Client: A tryptophan on one of the helices stands out at this site. The target is a polymerase beta nucleotidyltransferase domain-containing protein from the Rhizobium/Agrobacterium group.

Its sequence: MNITDKQLADIRAWAAQNPLITSVQLFGSRVRGTARADSDLDVAIGAGFGEDALQTWIIHKGTWEAELRALTGLVVNVDLYHPTLAAHVRGYVEECGFEVYRQSVTGEKGA

The starting nanobody: QVQLQESGGGLVQAGGSLRLSCAASGNVDRLYIMGWYRQAPGKEREFVAAILDDGIKSYADSVKGRFTISRDNAKNTVYLQMNSLKPEDTAVYYCASINNNYWGQGTQVTVSS

The predicted pose of the binder on its target:
Amino acid sequence: MNITDKQLADIRAWAAQNPLITSVQLFGSRVRGTARADSDLDVAIGAGFGEDALQTWIIHKGTWEAELRALTGLVVNVDLYHPTLAAHVRGYVEECGFEVYRQSVTGEKGA
Amino acid sequence: QVQLQESGGGLVQAGGSLRLSCAASGNVDRLYIMGWYRQAPGKEREFVAAILDDGIKSYADSVKGRFTISRDNAKNTVYLQMNSLKPEDTAVYYCASINNNYWGQGTQVTVSS
């Protein structure tokens, strides 16, 4: 992959700090290893499991792109991931994506 | 490459209606999340409505119940039906492929009191 171990670690830590984010997957040329130095970083972000996930994602997509750009130094394109909605995006990411982060589903108690 | 072309803007009295269209051409296979944004003079561009290729929709609170987004995937066209228009809806309306960051050139909507 055309992504450094530091970039992966920084993305994972970033995602874990935000309870709205349920998953982060990388895809595209940087995952395939065919990226140029100036290629975008393609990121699919899950923002929950219900129908409100679309609006959450729409509201935060631009902020997430800017934050990830600051972390990685790359131009970032955020796509939607949802386990049951947006089937075309889900199929594309599942075929050729790399999972960086997945929120725990065990429903943890407070600290 | 994708080209997005808006149409249907214009001048309308408060309480009136307009229907915007956005025709997509070029490589249209990945237009999964289409939508509308608007920008009034001196303000930031703001989200209006979005529709997925499977028909799931989302609206900004300021337009819920007045605006309806729809799409015709066979024609690669997205529509915004705007009812009960207010002077505050005056803006340039932009069509977007939200997941790909493609943008149209915009169409002016002016709502007079």

How do they meet?

Consultant: Every structure and outcome here is computed, with nothing measured. Numbering runs sequentially along each chain, without an antibody scheme. That tryptophan, target Trp57, lies against the binder's Ile33 in CDR1 and Ile98 in CDR3. Binder Tyr32 rests on target His88 and Val89, CDR2 covers target Leu54, Leu85 and Ala86, and framework Phe47 meets target Ile58.

Client: What's the binding outcome of giving the binder aspartate in place of Tyr32 and tyrosine in place of Ile33?

Consultant: A large predicted reduction, with no reliable pose. The ring against target His88 and Val89 gives way to a charge, and tyrosine may be too bulky where isoleucine fits against target Trp57 and Leu80.

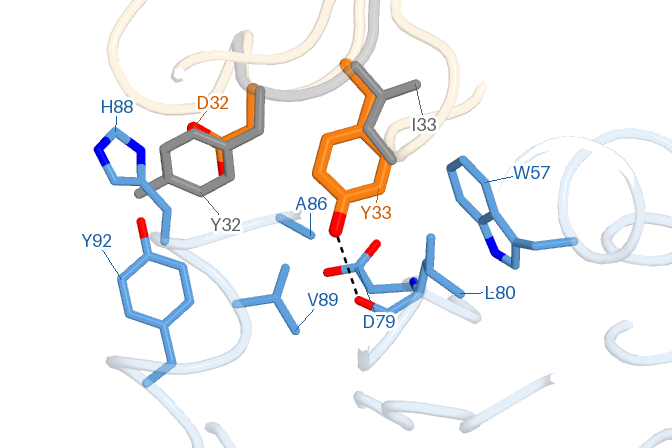
Binder Asp32 and Tyr33 near target Trp57 and His88, with old side chains gray, new ones orange and target residues blue. In every panel, a dashed line is a polar contact in that particular model; the discussion ignores those that don't recur across predictions.

Client: Is binding lower or higher with alanine in place of Ile33, glutamine in place of Leu52, valine in place of Ile56 and arginine in place of Ser58?

Consultant: Much lower, by prediction, and the placement is uncertain. The original residues touch target Trp57, Leu80, Leu54, Leu85 and Ala86, a greasy surface that smaller or more polar side chains probably cover poorly.

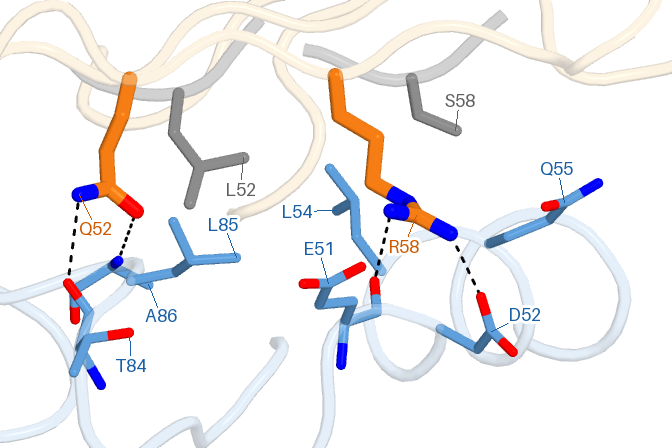
Binder replacements Gln52 and Arg58, with target Leu54, Leu85 and Ala86.

Client: Does aspartate in place of Ile56, with phenylalanine in place of Asn99, reduce binding?

Consultant: Yes, predicted binding falls sharply, and no convincing complex forms. Aspartate may suit target Leu85 poorly, while phenylalanine could crowd target Trp57 and Asp79, which the asparagine only brushes.

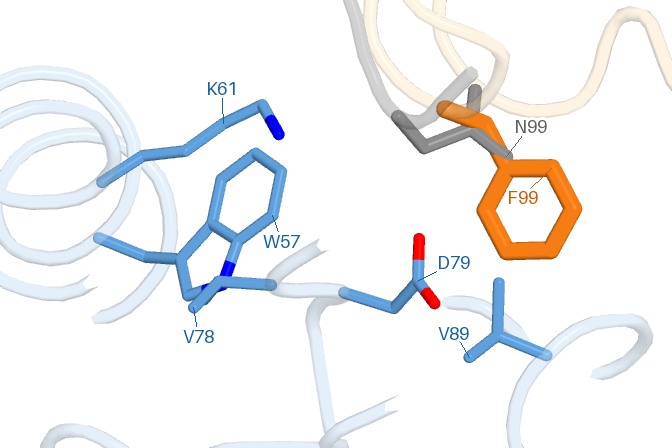
Phenylalanine in place of binder Asn99, with target Trp57 and Asp79.

Client: Does the design with serine in place of Ala50 and tyrosine in place of Ser58 hold on more tightly?

Consultant: Seemingly not; its modelled grip loosens greatly, leaving no dependable pose. Binder Ala50 grazes target Ile58, and binder Ser58 sits against target Leu54, where a ring may not fit.

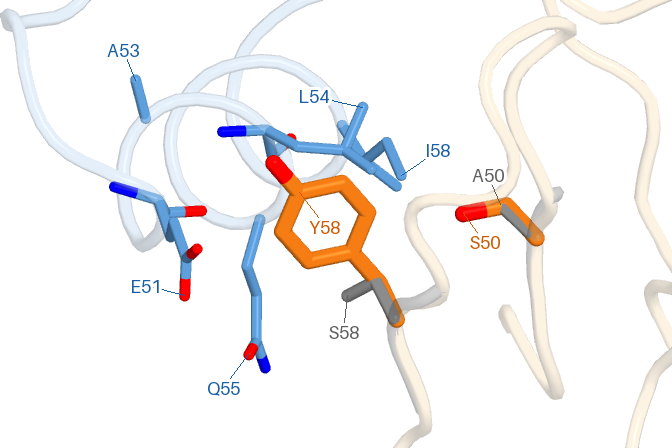
Binder replacements Ser50 and Tyr58, laid onto the earlier design's pose, with target Leu54 and Ile58.

Client: What comes of serine in place of Asp29, valine in place of Ile33, threonine in place of Leu52 and histidine in place of Asn101?

Consultant: No meaningful shift in predicted binding. The shorter side chains at 33 and 52 lose target Leu80 and Ala86. Perhaps in compensation, histidine keeps the hydrogen bond to target Glu65 and leans on Lys61, while binder Asn99 settles against target Trp57. Position 29 has no lasting contact either way. The start remains the working design.

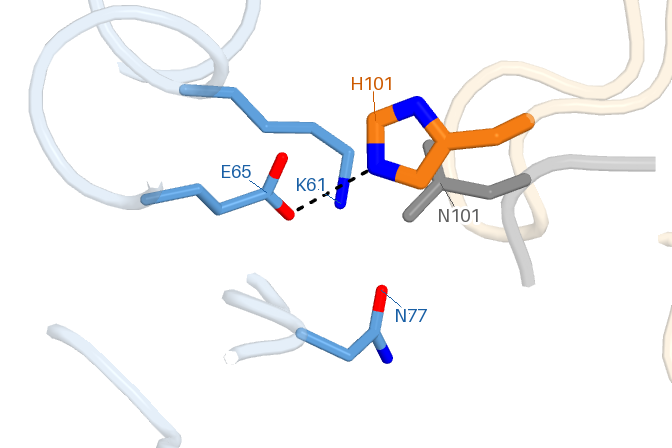
Histidine in place of binder Asn101, with target Lys61 and Glu65.

Client: Is binding lower or higher with valine in place of Asp54 and glutamine in place of Ile98?

Consultant: Far lower in the prediction, without a trustworthy pose. The aspartate only skims target Leu85 and Ala86, so I suspect the polar amide replacing hydrocarbon against target Trp57.

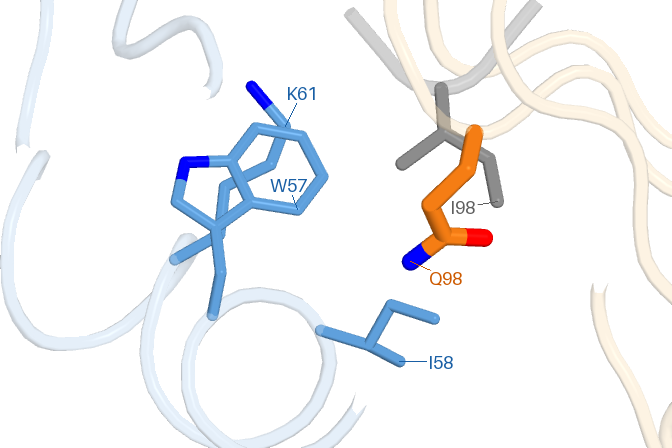
Glutamine in place of binder Ile98, with target Trp57 and Lys61.

Client: Do glutamine in place of Tyr32, alanine in place of Lys57, leucine in place of Ile98 and serine in place of Asn99 reduce binding?

Consultant: No, they greatly increase predicted binding, and this becomes the working design. Glutamine keeps tyrosine's contacts and adds hydrogen bonds to target Asp79 and the backbone of Leu80, His88 and Val89. An amide can both donate and accept, which suits exposed backbone. Leucine stays on target Trp57 and reaches Lys61, and serine turns a faint contact with target Asp79 into a hydrogen bond. Position 57 stays peripheral. Elsewhere, binder Arg30 gains a salt bridge to target Asp42, and binder Asp29 a backbone hydrogen bond to target Tyr92. No single replacement can take the credit.

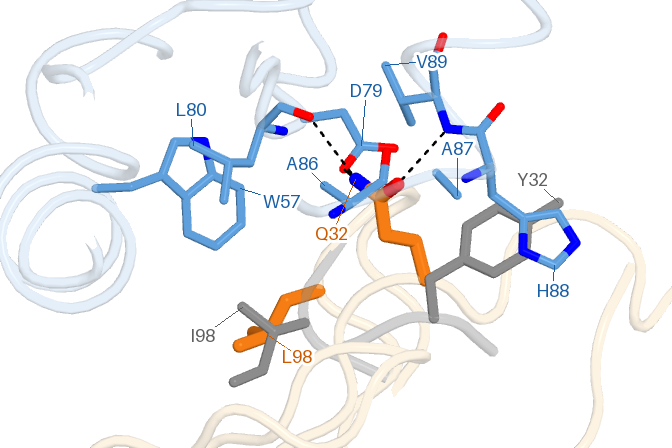
Binder replacements Gln32 and Leu98, with target Trp57, Asp79 and His88.

Client: What's the outcome of histidine in place of Asp54 and serine in place of Leu98?

Consultant: A steep reduction in computed binding, with the pose unresolved. The aspartate bonds to the backbone of target Ala86, and the leucine covers target Trp57 and Lys61. Serine is probably too small and polar for that job.

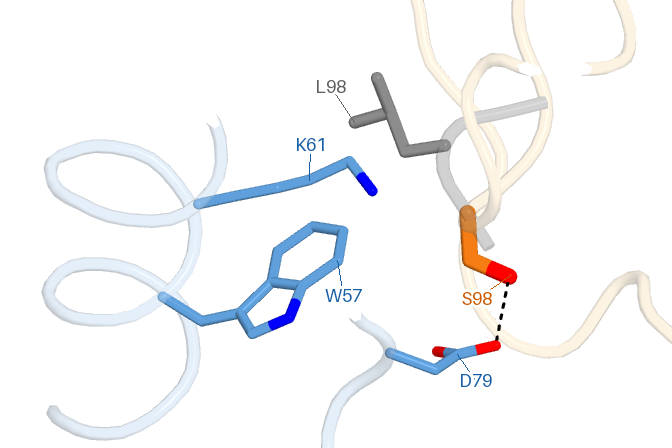
Serine in place of binder Leu98, with target Trp57 and Lys61.

Client: Is binding lower or higher with aspartate in place of Ser58 and phenylalanine in place of Asn101?

Consultant: Much lower, as modelled, and no clear arrangement emerges. A charge beside target Leu54 may be costly, as may a bulky ring where asparagine hydrogen-bonds to target Lys61, Glu65 and Asn77.

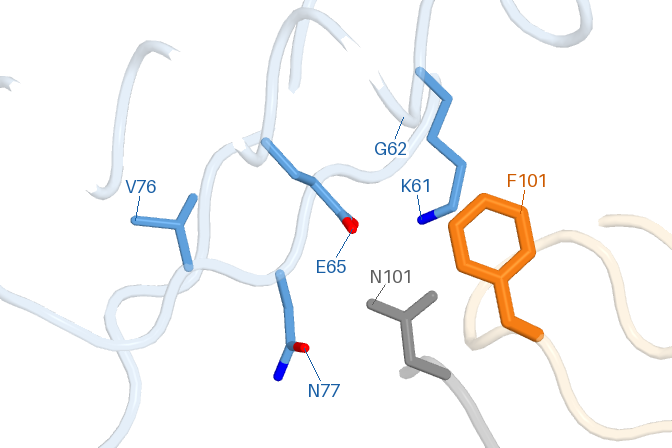
Phenylalanine in place of binder Asn101, with target Lys61, Glu65 and Asn77.

Client: Does leucine in place of Asp54, with threonine in place of Ile56, reduce binding?

Consultant: No, predicted binding rises, and both join the working design. Leucine trades aspartate's hydrogen bond for packing along target Leu85, Ala86 and Ala87, plausibly a better match for that nonpolar loop. Threonine largely lets go of target Leu85. Binder Asp53 also shifts its hydrogen bond from target His88 to the backbone of Ala87.

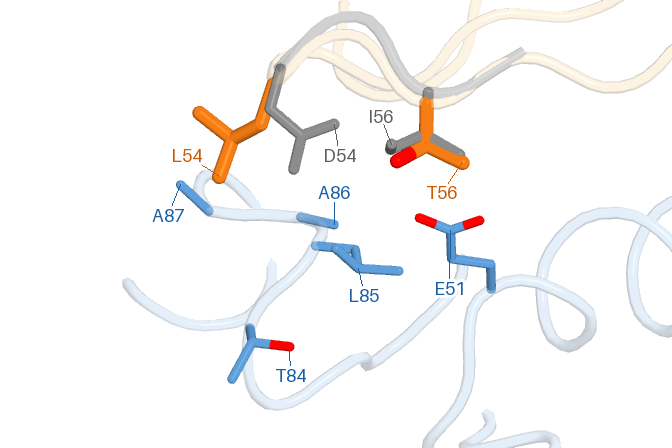
Binder replacements Leu54 and Thr56, with target Leu85, Ala86 and Ala87.

Client: Does it hold more tightly with serine in place of Asp29, tyrosine in place of Gln32, aspartate in place of binder Leu54 and asparagine in place of Ser99?

Consultant: Seemingly not; the predicted grip is far looser. Tyrosine still touches target His88 and Val89 but lacks glutamine's hydrogen bonds. Position 29 disengages, and aspartate hardly reaches the loop that leucine covers. Asparagine keeps a bond to target Asp79, so it seems less to blame.

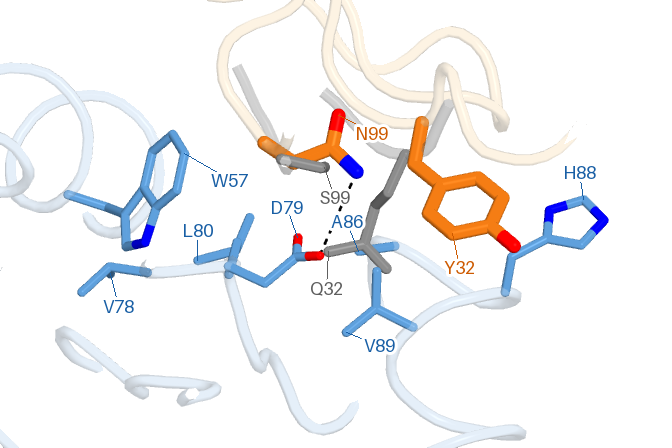
Binder replacements Tyr32 and Asn99, with target Asp79, His88 and Val89.

Client: What comes of alanine in place of Gln32, valine in place of binder Leu54, tyrosine in place of Ala57 and serine in place of Asn100?

Consultant: A large drop in expected binding. Alanine retains only contact with target His88, valine scarcely reaches target Leu85, and binder Arg30 loses contacts with target Phe27 and Asp79. Positions 57 and 100 remain marginal, so the shortening at 32 and 54 is the likelier cause.

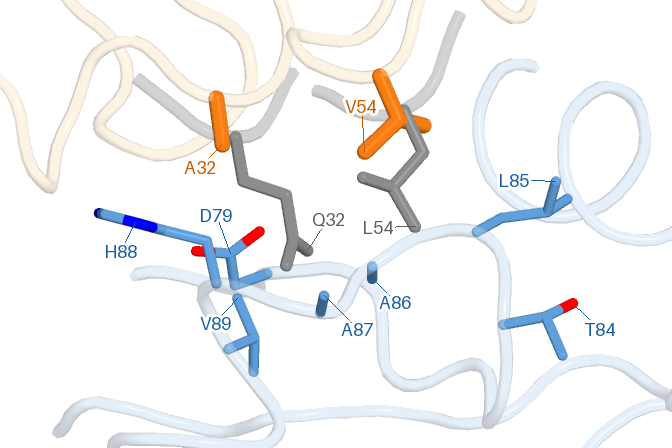
Binder replacements Ala32 and Val54, with target Leu85 and His88.

Client: Is binding lower or higher with asparagine in place of Arg30 and serine in place of Asn101?

Consultant: Higher, by prediction, making this the working design. Arginine's salt bridges to target Asp42 and Asp79 go, as does its contact with Phe27. Asparagine instead hydrogen-bonds to target Asp79 and nestles against His88 and Tyr92, perhaps a snugger fit. Serine gives up the hydrogen bonds at 101, suggesting they are dispensable.

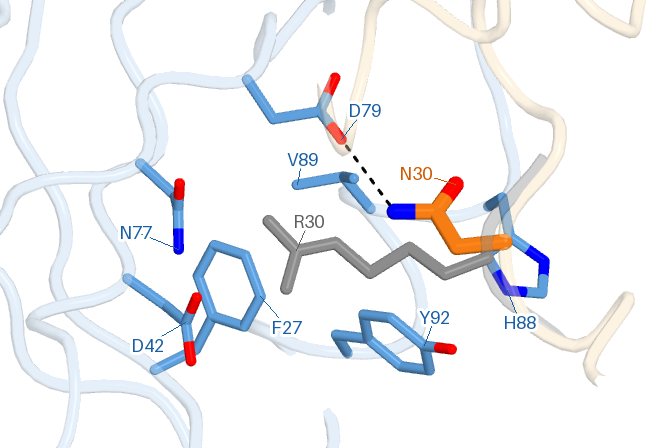
Asparagine in place of binder Arg30, with target Asp42, Asp79, His88 and Tyr92.

Client: Does methionine in place of Leu52, with isoleucine in place of Thr56, reduce binding?

Consultant: Yes, it reduces modelled binding. Methionine touches the same target residues as leucine, namely Leu54, Leu80, Leu85 and Ala86, while isoleucine keeps target Glu51 and adds Leu85. The contacts don't explain the decline.

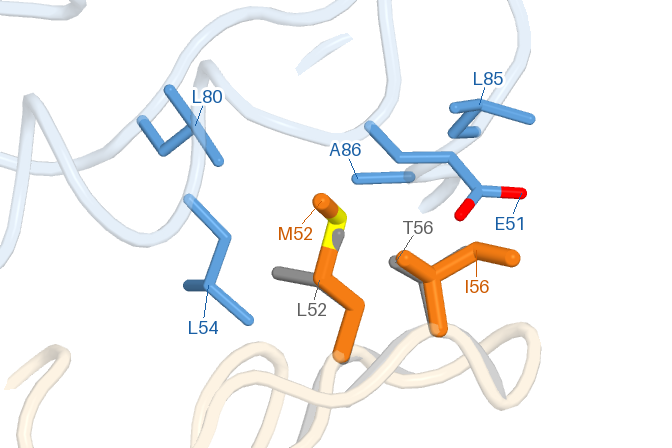
Binder replacements Met52 and Ile56, with target Glu51, Leu54 and Leu85.

Client: Does the design with serine in place of Thr56 and isoleucine in place of Leu98 hold on more tightly?

Consultant: Seemingly not; its computed grip loosens. Position 56 moves from target Glu51 to Leu85, and isoleucine still meets target Trp57. Farther off, binder Asp29 and Asn30 lose their hold on target Tyr92, which may reflect a change in seating.

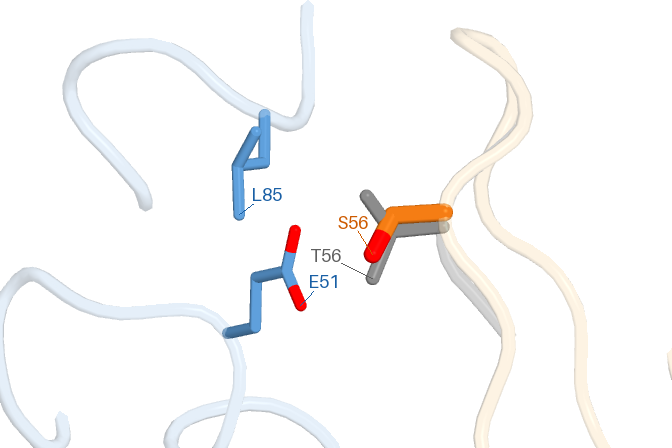
Serine in place of binder Thr56, with target Glu51 and Leu85.

Client: What's the outcome of valine in place of Ile33 and asparagine in place of Ser99?

Consultant: A reduction in predicted binding. Valine keeps target Trp57 but exchanges Leu80 for Leu54. Asparagine still bonds to target Asp79 and adds contacts with Trp57 and Lys61. However, binder Asn30 loses target Asp79 and His88, and binder Asp29 its bond to target Tyr92, which may outweigh those gains.

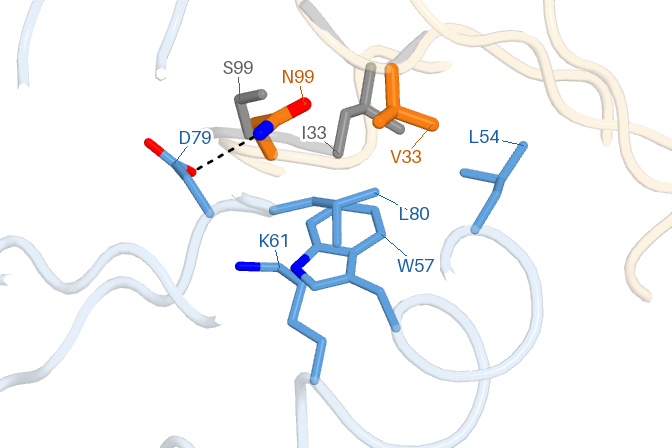
Binder replacements Val33 and Asn99, with target Trp57, Asp79 and Leu80.

Client: Is binding lower or higher with leucine in place of Ala50 and proline in place of Ile51?

Consultant: Far lower, as predicted, with no credible pose. Alanine already sits against target Ile58, so leucine may overfill the space. The isoleucine has little contact with target Leu54, but proline could distort the strand supporting CDR2.

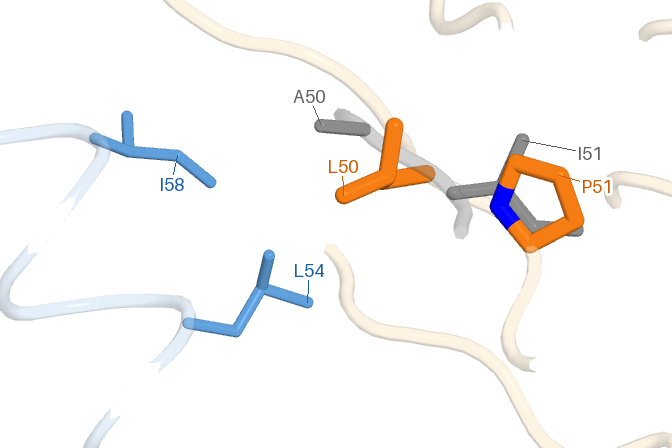
Binder replacements Leu50 and Pro51, with target Leu54 and Ile58.

Client: Which design is best overall?

Consultant: The working design carrying Asn30, Gln32, Leu54, Thr56, Ala57, Leu98, Ser99 and Ser101. Its predicted binding is far better than the start's, and its interface is confidently modelled.

Its sequence: QVQLQESGGGLVQAGGSLRLSCAASGNVDNLQIMGWYRQAPGKEREFVAAILDLGTASYADSVKGRFTISRDNAKNTVYLQMNSLKPEDTAVYYCASLSNSYWGQGTQVTVSS

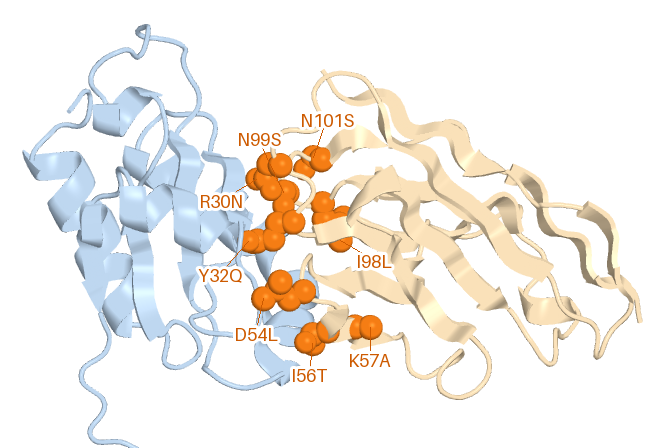
The whole final complex, with the target pale blue, the binder pale orange and side chains that differ from the start as orange spheres.

Client: So what does this target want from a binder?

Consultant: The predictions favor aliphatic packing beside a network of hydrogen bonds, though replacements come in groups, so individual preferences are inferred. For packing, they favor binder Ile33 and Leu98 on target Trp57, binder Leu52 among the target's leucines, and binder Leu54 along target Leu85 to Ala87. For the network, they favor neutral polar side chains, binder Asn30, Gln32 and Ser99, around target Asp79, with glutamine long enough to reach the target backbone too. Compact residues suit binder positions 50, 56 and 58.

Designs fare poorly with polar residues at binder position 98, aspartate at 56 or 58, bulk at 50 or 58, proline at 51, or a replacement for Gln32. Extra contacts elsewhere seem a poor trade when CDR1 loses its hold on target Asp79, His88 or Tyr92.